Interviewer: The surface in question is a patch of strands and adjoining loops on an inhibitor I9 domain-containing protein from Pichiaceae.

The target sequence is: MTNPDFKTYIVTLKENAAVENFKKAINAIGGEIGHEYSLIKGFSIKIPSISASELHKTEGINTIEEDKEVNIQ

The starting nanobody is: QVKLEESGGGLVQAGRSLRLSCAASEHLSSFDFMGWFRQAPGKERESVAVIDVRSGSTSYADSVKGRFTISRDNAKKTLYLQMNSLKPEDTAVYYCAAAILRRGRQESWGQGTQVTVSS

A model of the two together, with the target as the first chain:
Amino acid sequence: MTNPDFKTYIVTLKENAAVENFKKAINAIGGEIGHEYSLIKGFSIKIPSISASELHKTEGINTIEEDKEVNIQ
Amino acid sequence: QVKLEESGGGLVQAGRSLRLSCAASEHLSSFDFMGWFRQAPGKERESVAVIDVRSGSTSYADSVKGRFTISRDNAKKTLYLQMNSLKPEDTAVYYCAAAILRRGRQESWGQGTQVTVSS
């Protein structure tokens, strides 16, 4: 079974945001943390496409960018 | 594979200056962020200075604001940390780091260079 219903995002948090609260929120919407960056307060995350609107409502987020693969024909 | 190599550390008297260099194996424009971190004995590694490569925006730890300046030379593929008015509490191993955030790529780190500030 192939399920194209997940999307990957790069998310940065506000300076004062609680990282553990963010992680719990991502898990609650069916997502998972892919990579946690040390250089910046940010994450690569994978979430169900149906949950994308819930991501934008998550407290503490500074920036959100969908991580789309760059295609070269 | 990105490679980062720090240099310029050493023993220096308090109040003096030192400039650290971080030579990268790739053009600096390929990174989203670069920065300097430090770890003193018995302490957790802490952020010192970070630059957003695309915008040029910088941020600094409060303990170094006004004394340290992050900069770069794209032609030399080198990131710098100018450290002025050094204090004994600046004693640490300093690490250079770089990140490409797309496609969940992981961060790259140098081996570290020791800075020791004597009173």
């Amino acid at each position: 079974m192939t399920n194209p219903d997940f999307k990957t995002y790069i998310v940065t948090l506000k300076e004062n945001a609680a990282v553990e609260n963010f992680k719990k929120a991502i898990n609650a919407i069916g997502g998972e943390i892919g990579h946690e960056y040390s250089l910046i307060k940010g994450f690569s995350i994978k979430i169900p496409s149906i949950s994308a609107s819930e991501l934008h409502k998550t407290e503490g987020i500074n920036t959100i960018e969908e991580d789309k693969e760059v295609n070269i024909q | 594979q990105v490679k980062l190599e720090e240099s310029g550390g050493g023993l220096v008297q308090a109040g003096r200056s030192l400039r650290l260099s971080c030579a990268a194996s790739e053009h600096l424009s390929s990174f989203d962020f670069m920065g300097w971190f430090r770890q003193a004995p018995g302490k957790e590694r802490e952020s010192v200075a970070v630059i957003d490569v695309r915008s040029g925006s910088t941020s600094y730890a409060d303990s170094v604001k006004g004394r340290f300046t992050i900069s770069r030379d794209n032609a030399k593929k080198t990131l710098y940390l100018q450290m002025n008015s050094l204090k004994p509490e600046d004693t640490a191993v300093y690490y250079c780091a770089a990140a490409i955030l797309r496609r969940g790529r992981q961060e790259s780190w140098g081996q570290g260079t020791q800075v020791t500030v004597s009173s």

How does it cover that patch?

Designer: Much of it gathers around the target's Y37–I40 loop. Binder F33, F37, V50 and A97 surround target L39, while the rest of CDR3, the third binding loop, reaches target I10, H35 and D67. Numbering runs sequentially along each chain, with no antibody scheme. All structures and outcomes here are computed predictions, plausible but unmeasured.

Interviewer: What does L101K+G104Y+Q106L do to the binder?

Designer: It gives a predicted loss, with no reliable placement on the target. Binder L101 originally rests against target I10, Y37 and I40, a greasy patch that probably suits lysine poorly. The other mutations could disturb G104's backbone hydrogen bond to target D67 and Q106's contact with target H35.

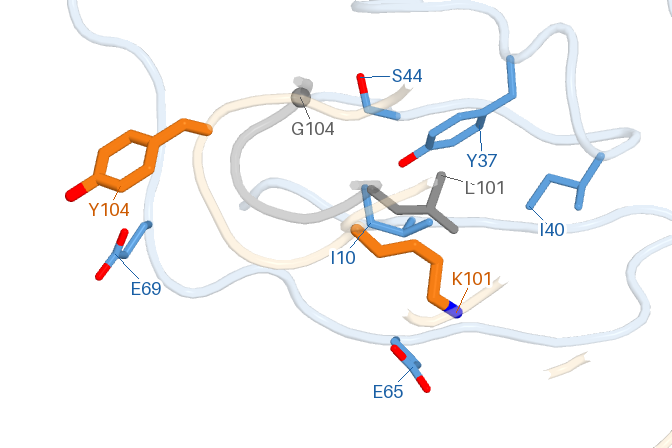
L101K+G104Y near target I10, Y37 and I40, with old side chains gray, new ones orange and target residues blue. Throughout, dashed lines are the polar contacts of just the one model drawn; the text follows the consensus of the predictions, so the two can differ.

Interviewer: How about G35A+R102F+Q106K?

Designer: A predicted loss, and the binding arrangement becomes uncertain. Binder G35 and R102 only graze target L39 and D67, respectively. Q106 has the firmer contact, with target H35, so lysine may fit badly there.

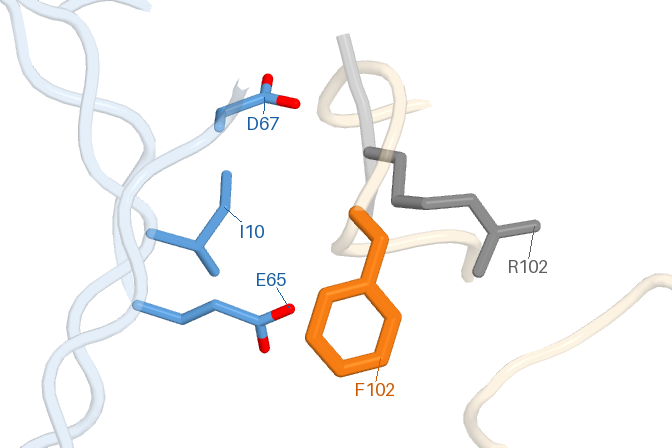
R102F overlaid on the earlier pose, near target I10, E65 and D67.

Interviewer: And F33Y+A98G+G104N?

Designer: This is also a predicted loss, without a trustworthy pose. Tyrosine adds a hydroxyl to the CDR1 ring lying against target L39 and I40. Adding one glycine to CDR3 and removing another could change that loop's shape, but the effects cannot be separated.

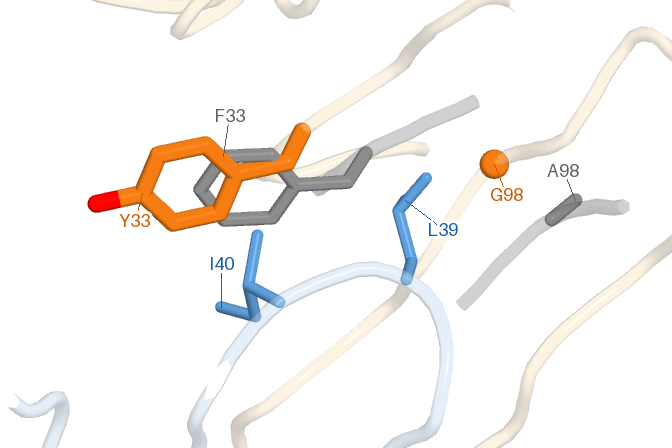
F33Y+A98G beside target L39 and I40.

Interviewer: What comes of A99I+E107T?

Designer: The result is a predicted loss, with the docking unresolved. Binder A99 merely brushes target L39, but E107 hydrogen-bonds to the backbone of target S38 and L39. Threonine is probably too short to reproduce those bonds.

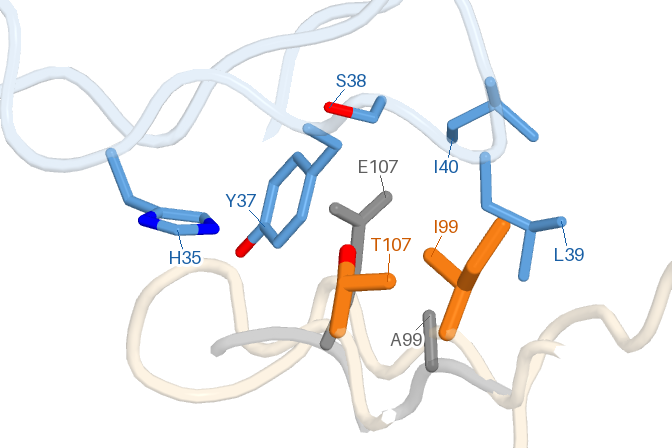
A99I+E107T overlaid on the earlier pose, near target Y37, S38 and L39.

Interviewer: What about F33E+I100R+L101I?

Designer: It brings a predicted loss and no dependable pose. Binder I100 has no steady contact, whereas F33 and L101 both cover target I40. Replacing an aromatic ring with a charge beside such nonpolar surface is plausibly costly.

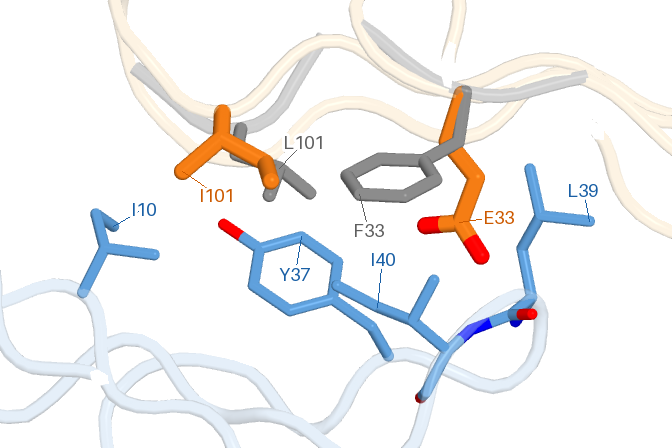
F33E+L101I overlaid on the earlier pose, near target I10, Y37, L39 and I40.

Interviewer: How does G35E+R103H+G104R fare?

Designer: It is a predicted loss whose geometry is unclear. Glutamate may crowd target L39, which binder G35 just touches. Binder R103 and G104 both make backbone hydrogen bonds with target D67, and new side chains might distort that stretch.

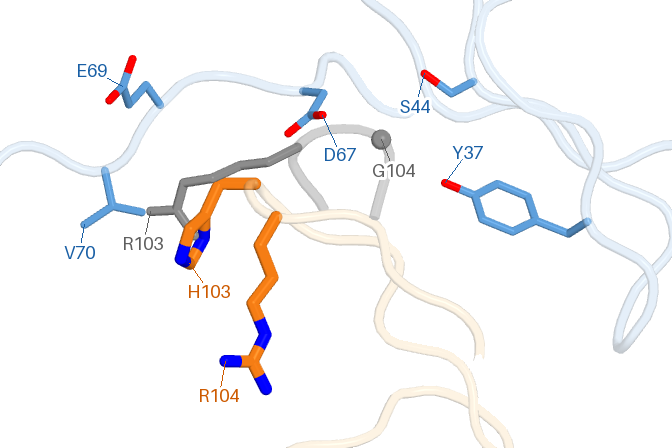
R103H+G104R overlaid on the earlier pose, near target S44, D67 and E69.

Interviewer: And F33M+E107I?

Designer: A predicted loss, with no settled placement. Methionine stays hydrophobic but gives up the flat ring against target L39 and I40. Isoleucine's side chain cannot make binder E107's hydrogen bonds to the target backbone, which may matter more.

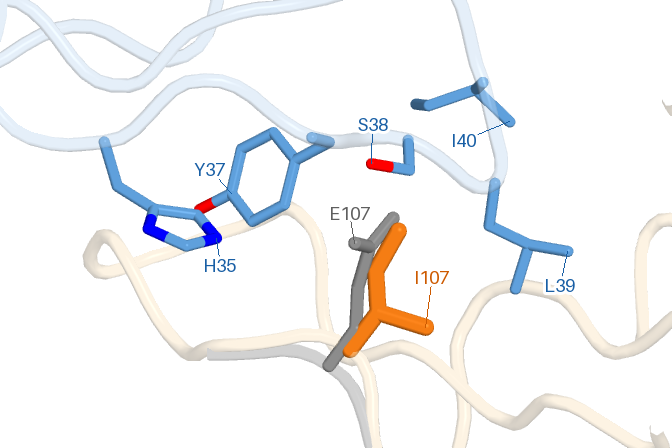
E107I overlaid on the earlier pose, near target Y37, S38 and L39.

Interviewer: What if F33E+L101I leaves binder I100 alone?

Designer: The predicted loss remains, as does the uncertain pose, so I100R is not needed for either. Both mutations alter residues covering the hydrophobic surface around target I40, and either could be responsible.

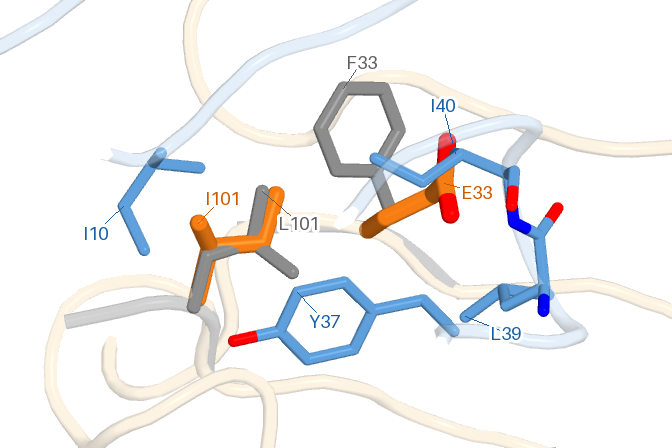
F33E+L101I superimposed on the earlier pose, with target I10, Y37, L39 and I40.

Interviewer: What does L101E+R105K give?

Designer: It gives a predicted loss and cannot be placed reliably. Lysine preserves the charge of binder R105, which only skims target H35 and Y37. The likelier problem is a carboxylate where leucine meets target I10 and I40.

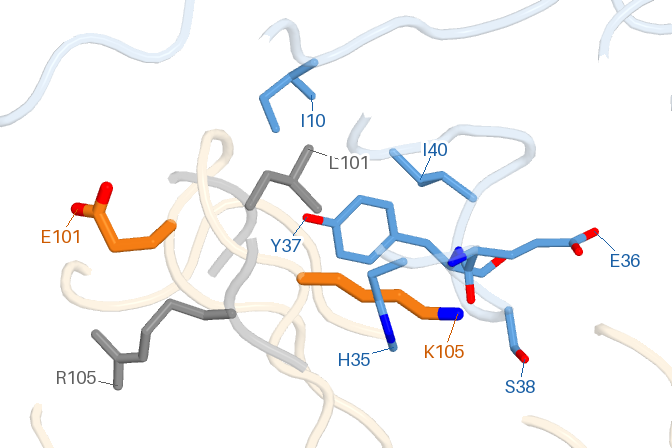
L101E+R105K overlaid on the earlier pose, near target I10, H35, Y37 and I40.

Interviewer: How about A98V+Q106T?

Designer: That is a predicted loss, with no clear arrangement. Valine adds bulk where binder A98 grazes target L39, and threonine may fall short of target H35, which Q106 reaches.

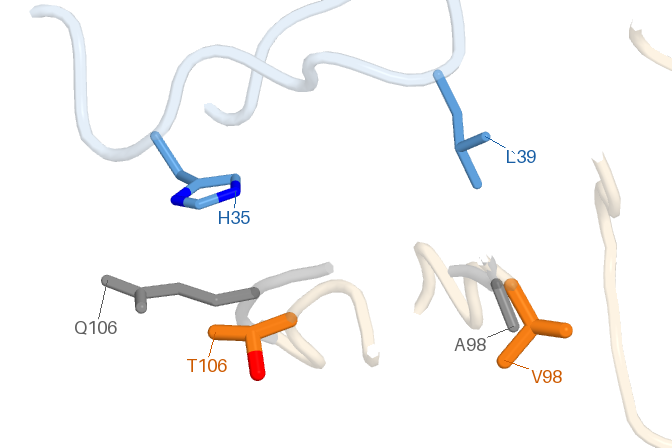
A98V+Q106T beside target H35 and L39.

Interviewer: And L101I+Q106Y?

Designer: A predicted loss, so the starting nanobody is still the current lead. Isoleucine branches nearer the backbone and may fit target I10, Y37 and I40 differently, while tyrosine could crowd target H35. Without a credible pose, both ideas are tentative.

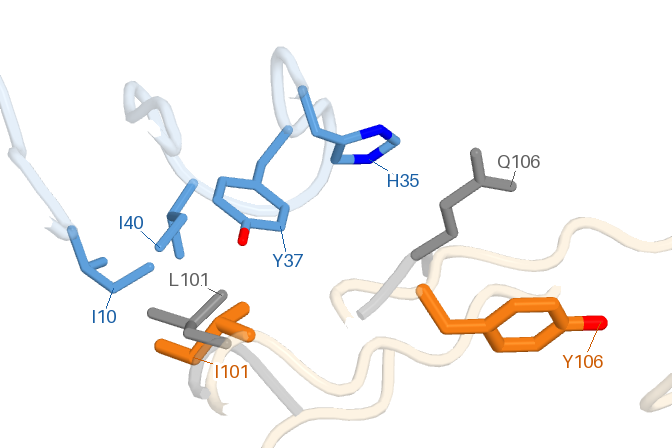
L101I+Q106Y beside target I10, H35, Y37 and I40.

Interviewer: What happens with A98E+R103L?

Designer: This earns a predicted gain and becomes the current lead. Binder L103 keeps arginine's backbone hydrogen bond with target D67 and now lies against target T8 and S44, suggesting that these strands welcome a nonpolar side chain. E98, like alanine, hardly touches target L39, so contacts reveal no role for it.

Elsewhere, binder A99 settles against target L39, and R102 gains a backbone hydrogen bond with target Y37. G104 loses its bond to target D67, and E107 its packing against target L39. Leucine seems the likelier contributor, but both mutations carry forward.

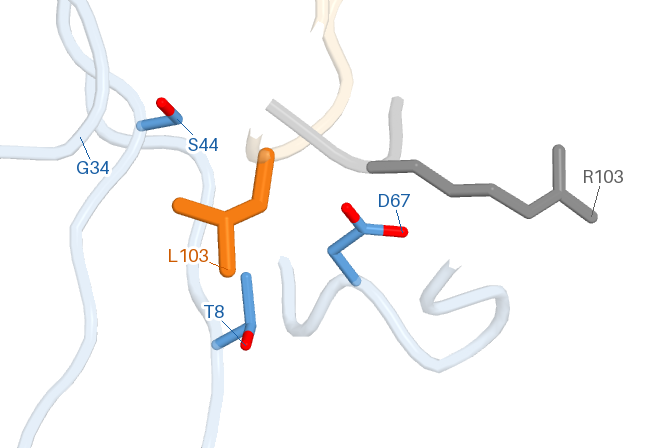
R103L near target T8, G34, S44 and D67, with the old binder overlaid on the new pose.

Interviewer: From there, what does E98A+L101I+L103R do?

Designer: It produces a predicted loss and an unreliable pose. The reversions remove the leucine that covers target T8 and S44. This variant is also the starting sequence with only L101I, hinting that isoleucine itself fits poorly against target I10, Y37 and I40.

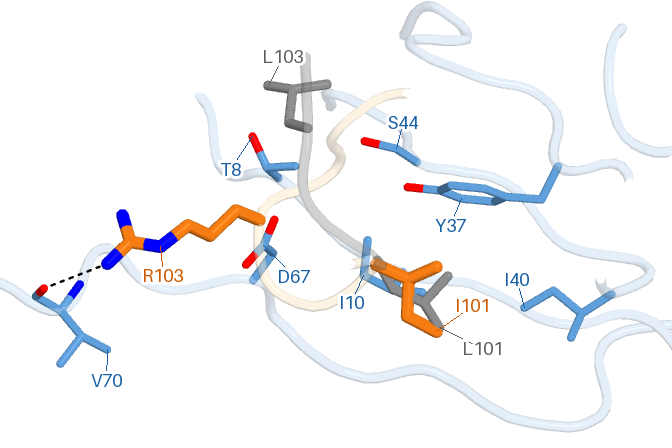
L101I+L103R beside target T8, I10, Y37, I40 and S44.

Interviewer: And F33Y+L101I+G104D?

Designer: A predicted loss, which the contacts do not readily explain. Binder Y33 and I101 keep their predecessors' partners. D104 brushes target G34, S44 and D67, where glycine brushes only S44, so repulsion between the aspartates is one possibility.

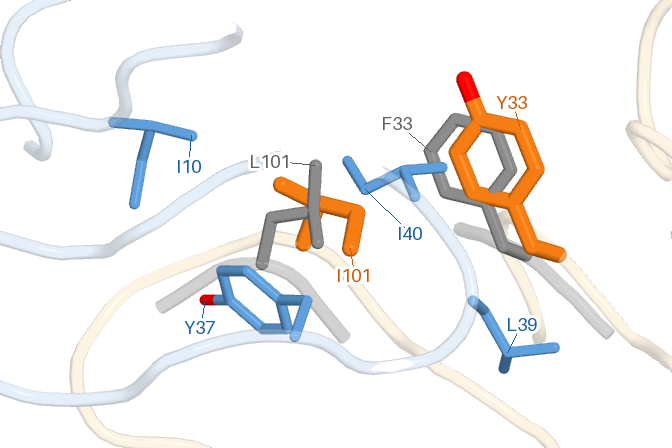
F33Y+L101I beside target I10, Y37, L39 and I40.

Interviewer: How does F33Y+L103F+R105H fare?

Designer: The predicted gain is large, and all three mutations pass into the current lead. Binder F103 retains leucine's contacts with target T8, S44 and D67 and extends over G34, I45 and K46. A broad, flat ring can lie across strand backbone and the carbon portions of polar side chains, which probably suits this surface.

Binder Y33 still covers target L39 and I40, while H105 grazes target H35 and no longer Y37. Binder A99 adds contact with target Y37, and E107 gains a backbone hydrogen bond with target H35, although A97 stops packing against target L39. F103 is the most persuasive explanation, but no variant isolates it.

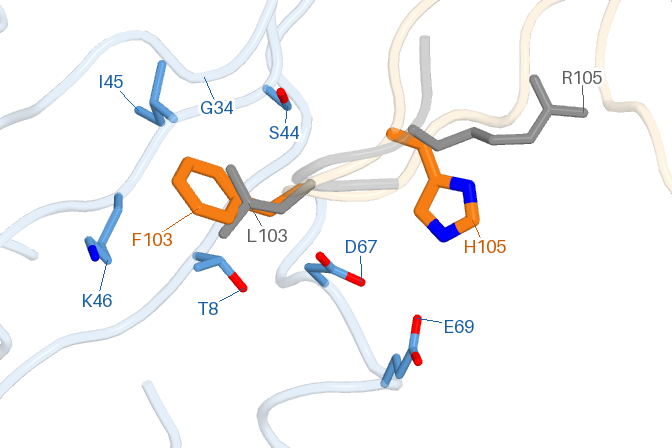
L103F+R105H with target T8, G34, S44, I45 and K46.

Interviewer: What about A99F+L101M+R102P?

Designer: It suffers a large predicted loss, with no convincing placement. Proline constrains the backbone and lacks an amide hydrogen, possibly disrupting binder R102's bond with target Y37. Phenylalanine may overfill A99's space beside target Y37 and L39, and methionine may cover target I10 and I40 less snugly.

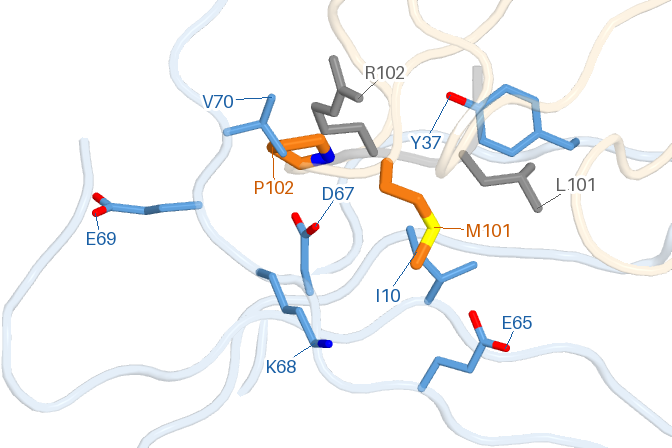
L101M+R102P near target I10, Y37, E65 and D67.

Interviewer: And F103L+E107D?

Designer: Here too the predicted loss is large, and the pose doubtful. Leucine offers less surface to the target strands. Aspartate keeps the charge but is one carbon shorter, perhaps too short for binder E107's hydrogen bonds with target H35, S38 and L39.

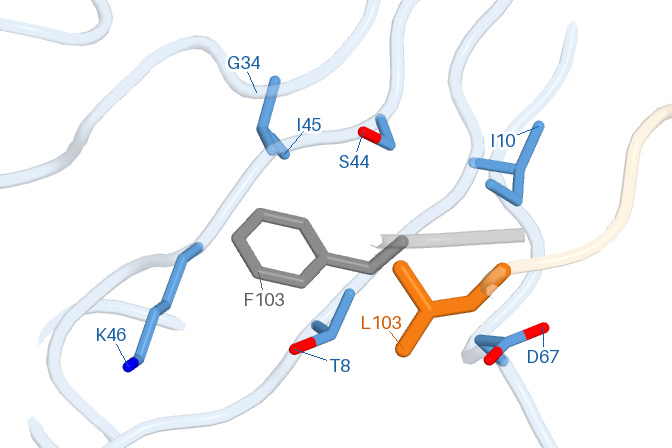
F103L beside target T8, G34, S44, I45 and K46.

Interviewer: What follows from A99L+F103N?

Designer: A large predicted loss, with a shifted pose. Binder N103 keeps the backbone bond with target D67 but leaves the strands for target E69. Binder R102 loses its hydrogen bond with target Y37, and E107 its bonds with target H35. L99 additionally reaches target I40 and A97 regains target L39, apparently too little to compensate.

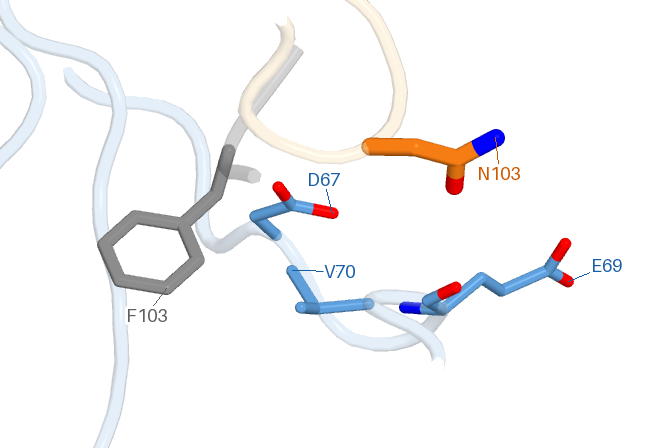
F103N near target D67, E69 and V70, with the old binder overlaid on the new pose.

Interviewer: How about Y33E+L101I+F103R?

Designer: That comes out as a large predicted loss, with no reliable pose. Charges replace both the ring on target L39 and I40 and the ring across the strands, probably sacrificing nonpolar packing. L101I may add a poorer fit beside target I10.

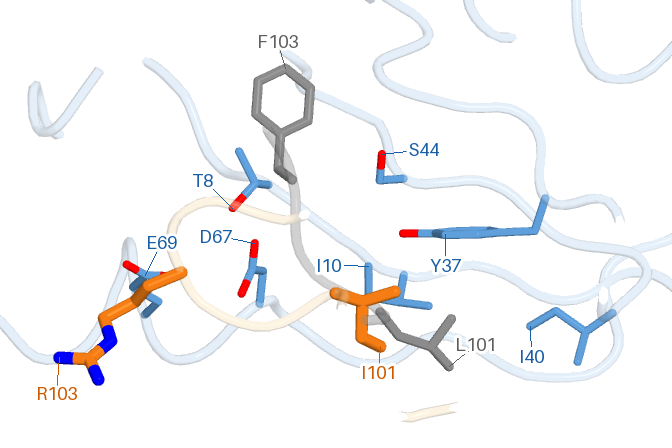
L101I+F103R overlaid on the earlier pose, near target T8, I10, Y37 and S44.

Interviewer: Which design is best overall?

Designer: The one carrying F33Y+A98E+R103F+R105H relative to the start, a large predicted gain with a confidently modelled interface.

Its sequence is: QVKLEESGGGLVQAGRSLRLSCAASEHLSSFDYMGWFRQAPGKERESVAVIDVRSGSTSYADSVKGRFTISRDNAKKTLYLQMNSLKPEDTAVYYCAEAILRFGHQESWGQGTQVTVSS

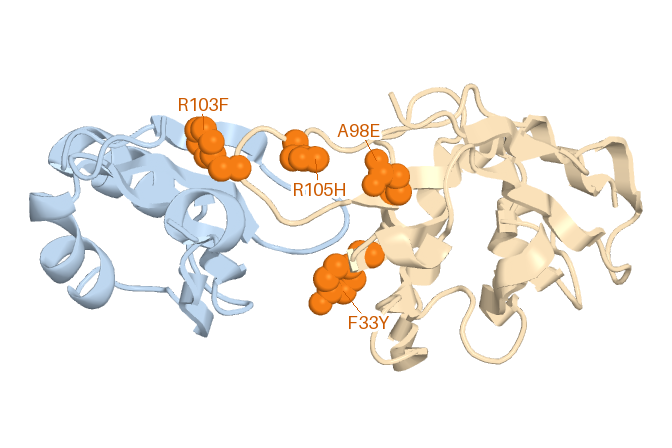
The whole final complex, with the target pale blue, the binder pale orange and side chains that differ from the start as orange spheres.

Interviewer: What does this target want from a binder?

Designer: The predictions favor hydrophobic cover for target I10, Y37, L39 and I40. On the binder, that means an aromatic ring at 33, a small alanine at 99 and leucine at 101, supported by framework F37 and V50, with W109 against target S38. They also favor phenylalanine at 103 across the target strands. Polar anchoring comes from binder Q106 at target H35, a full-length glutamate at 107 reaching target H35, S38 and L39, and backbone bonds from binder 102 and 103 to target Y37 and D67.

They disfavor glutamate at binder 33, charges or isoleucine at 101, bulk at 99, proline at 102, polar side chains at 103 and replacements for E107. Because the mutations come in groups, each of these preferences is an inference.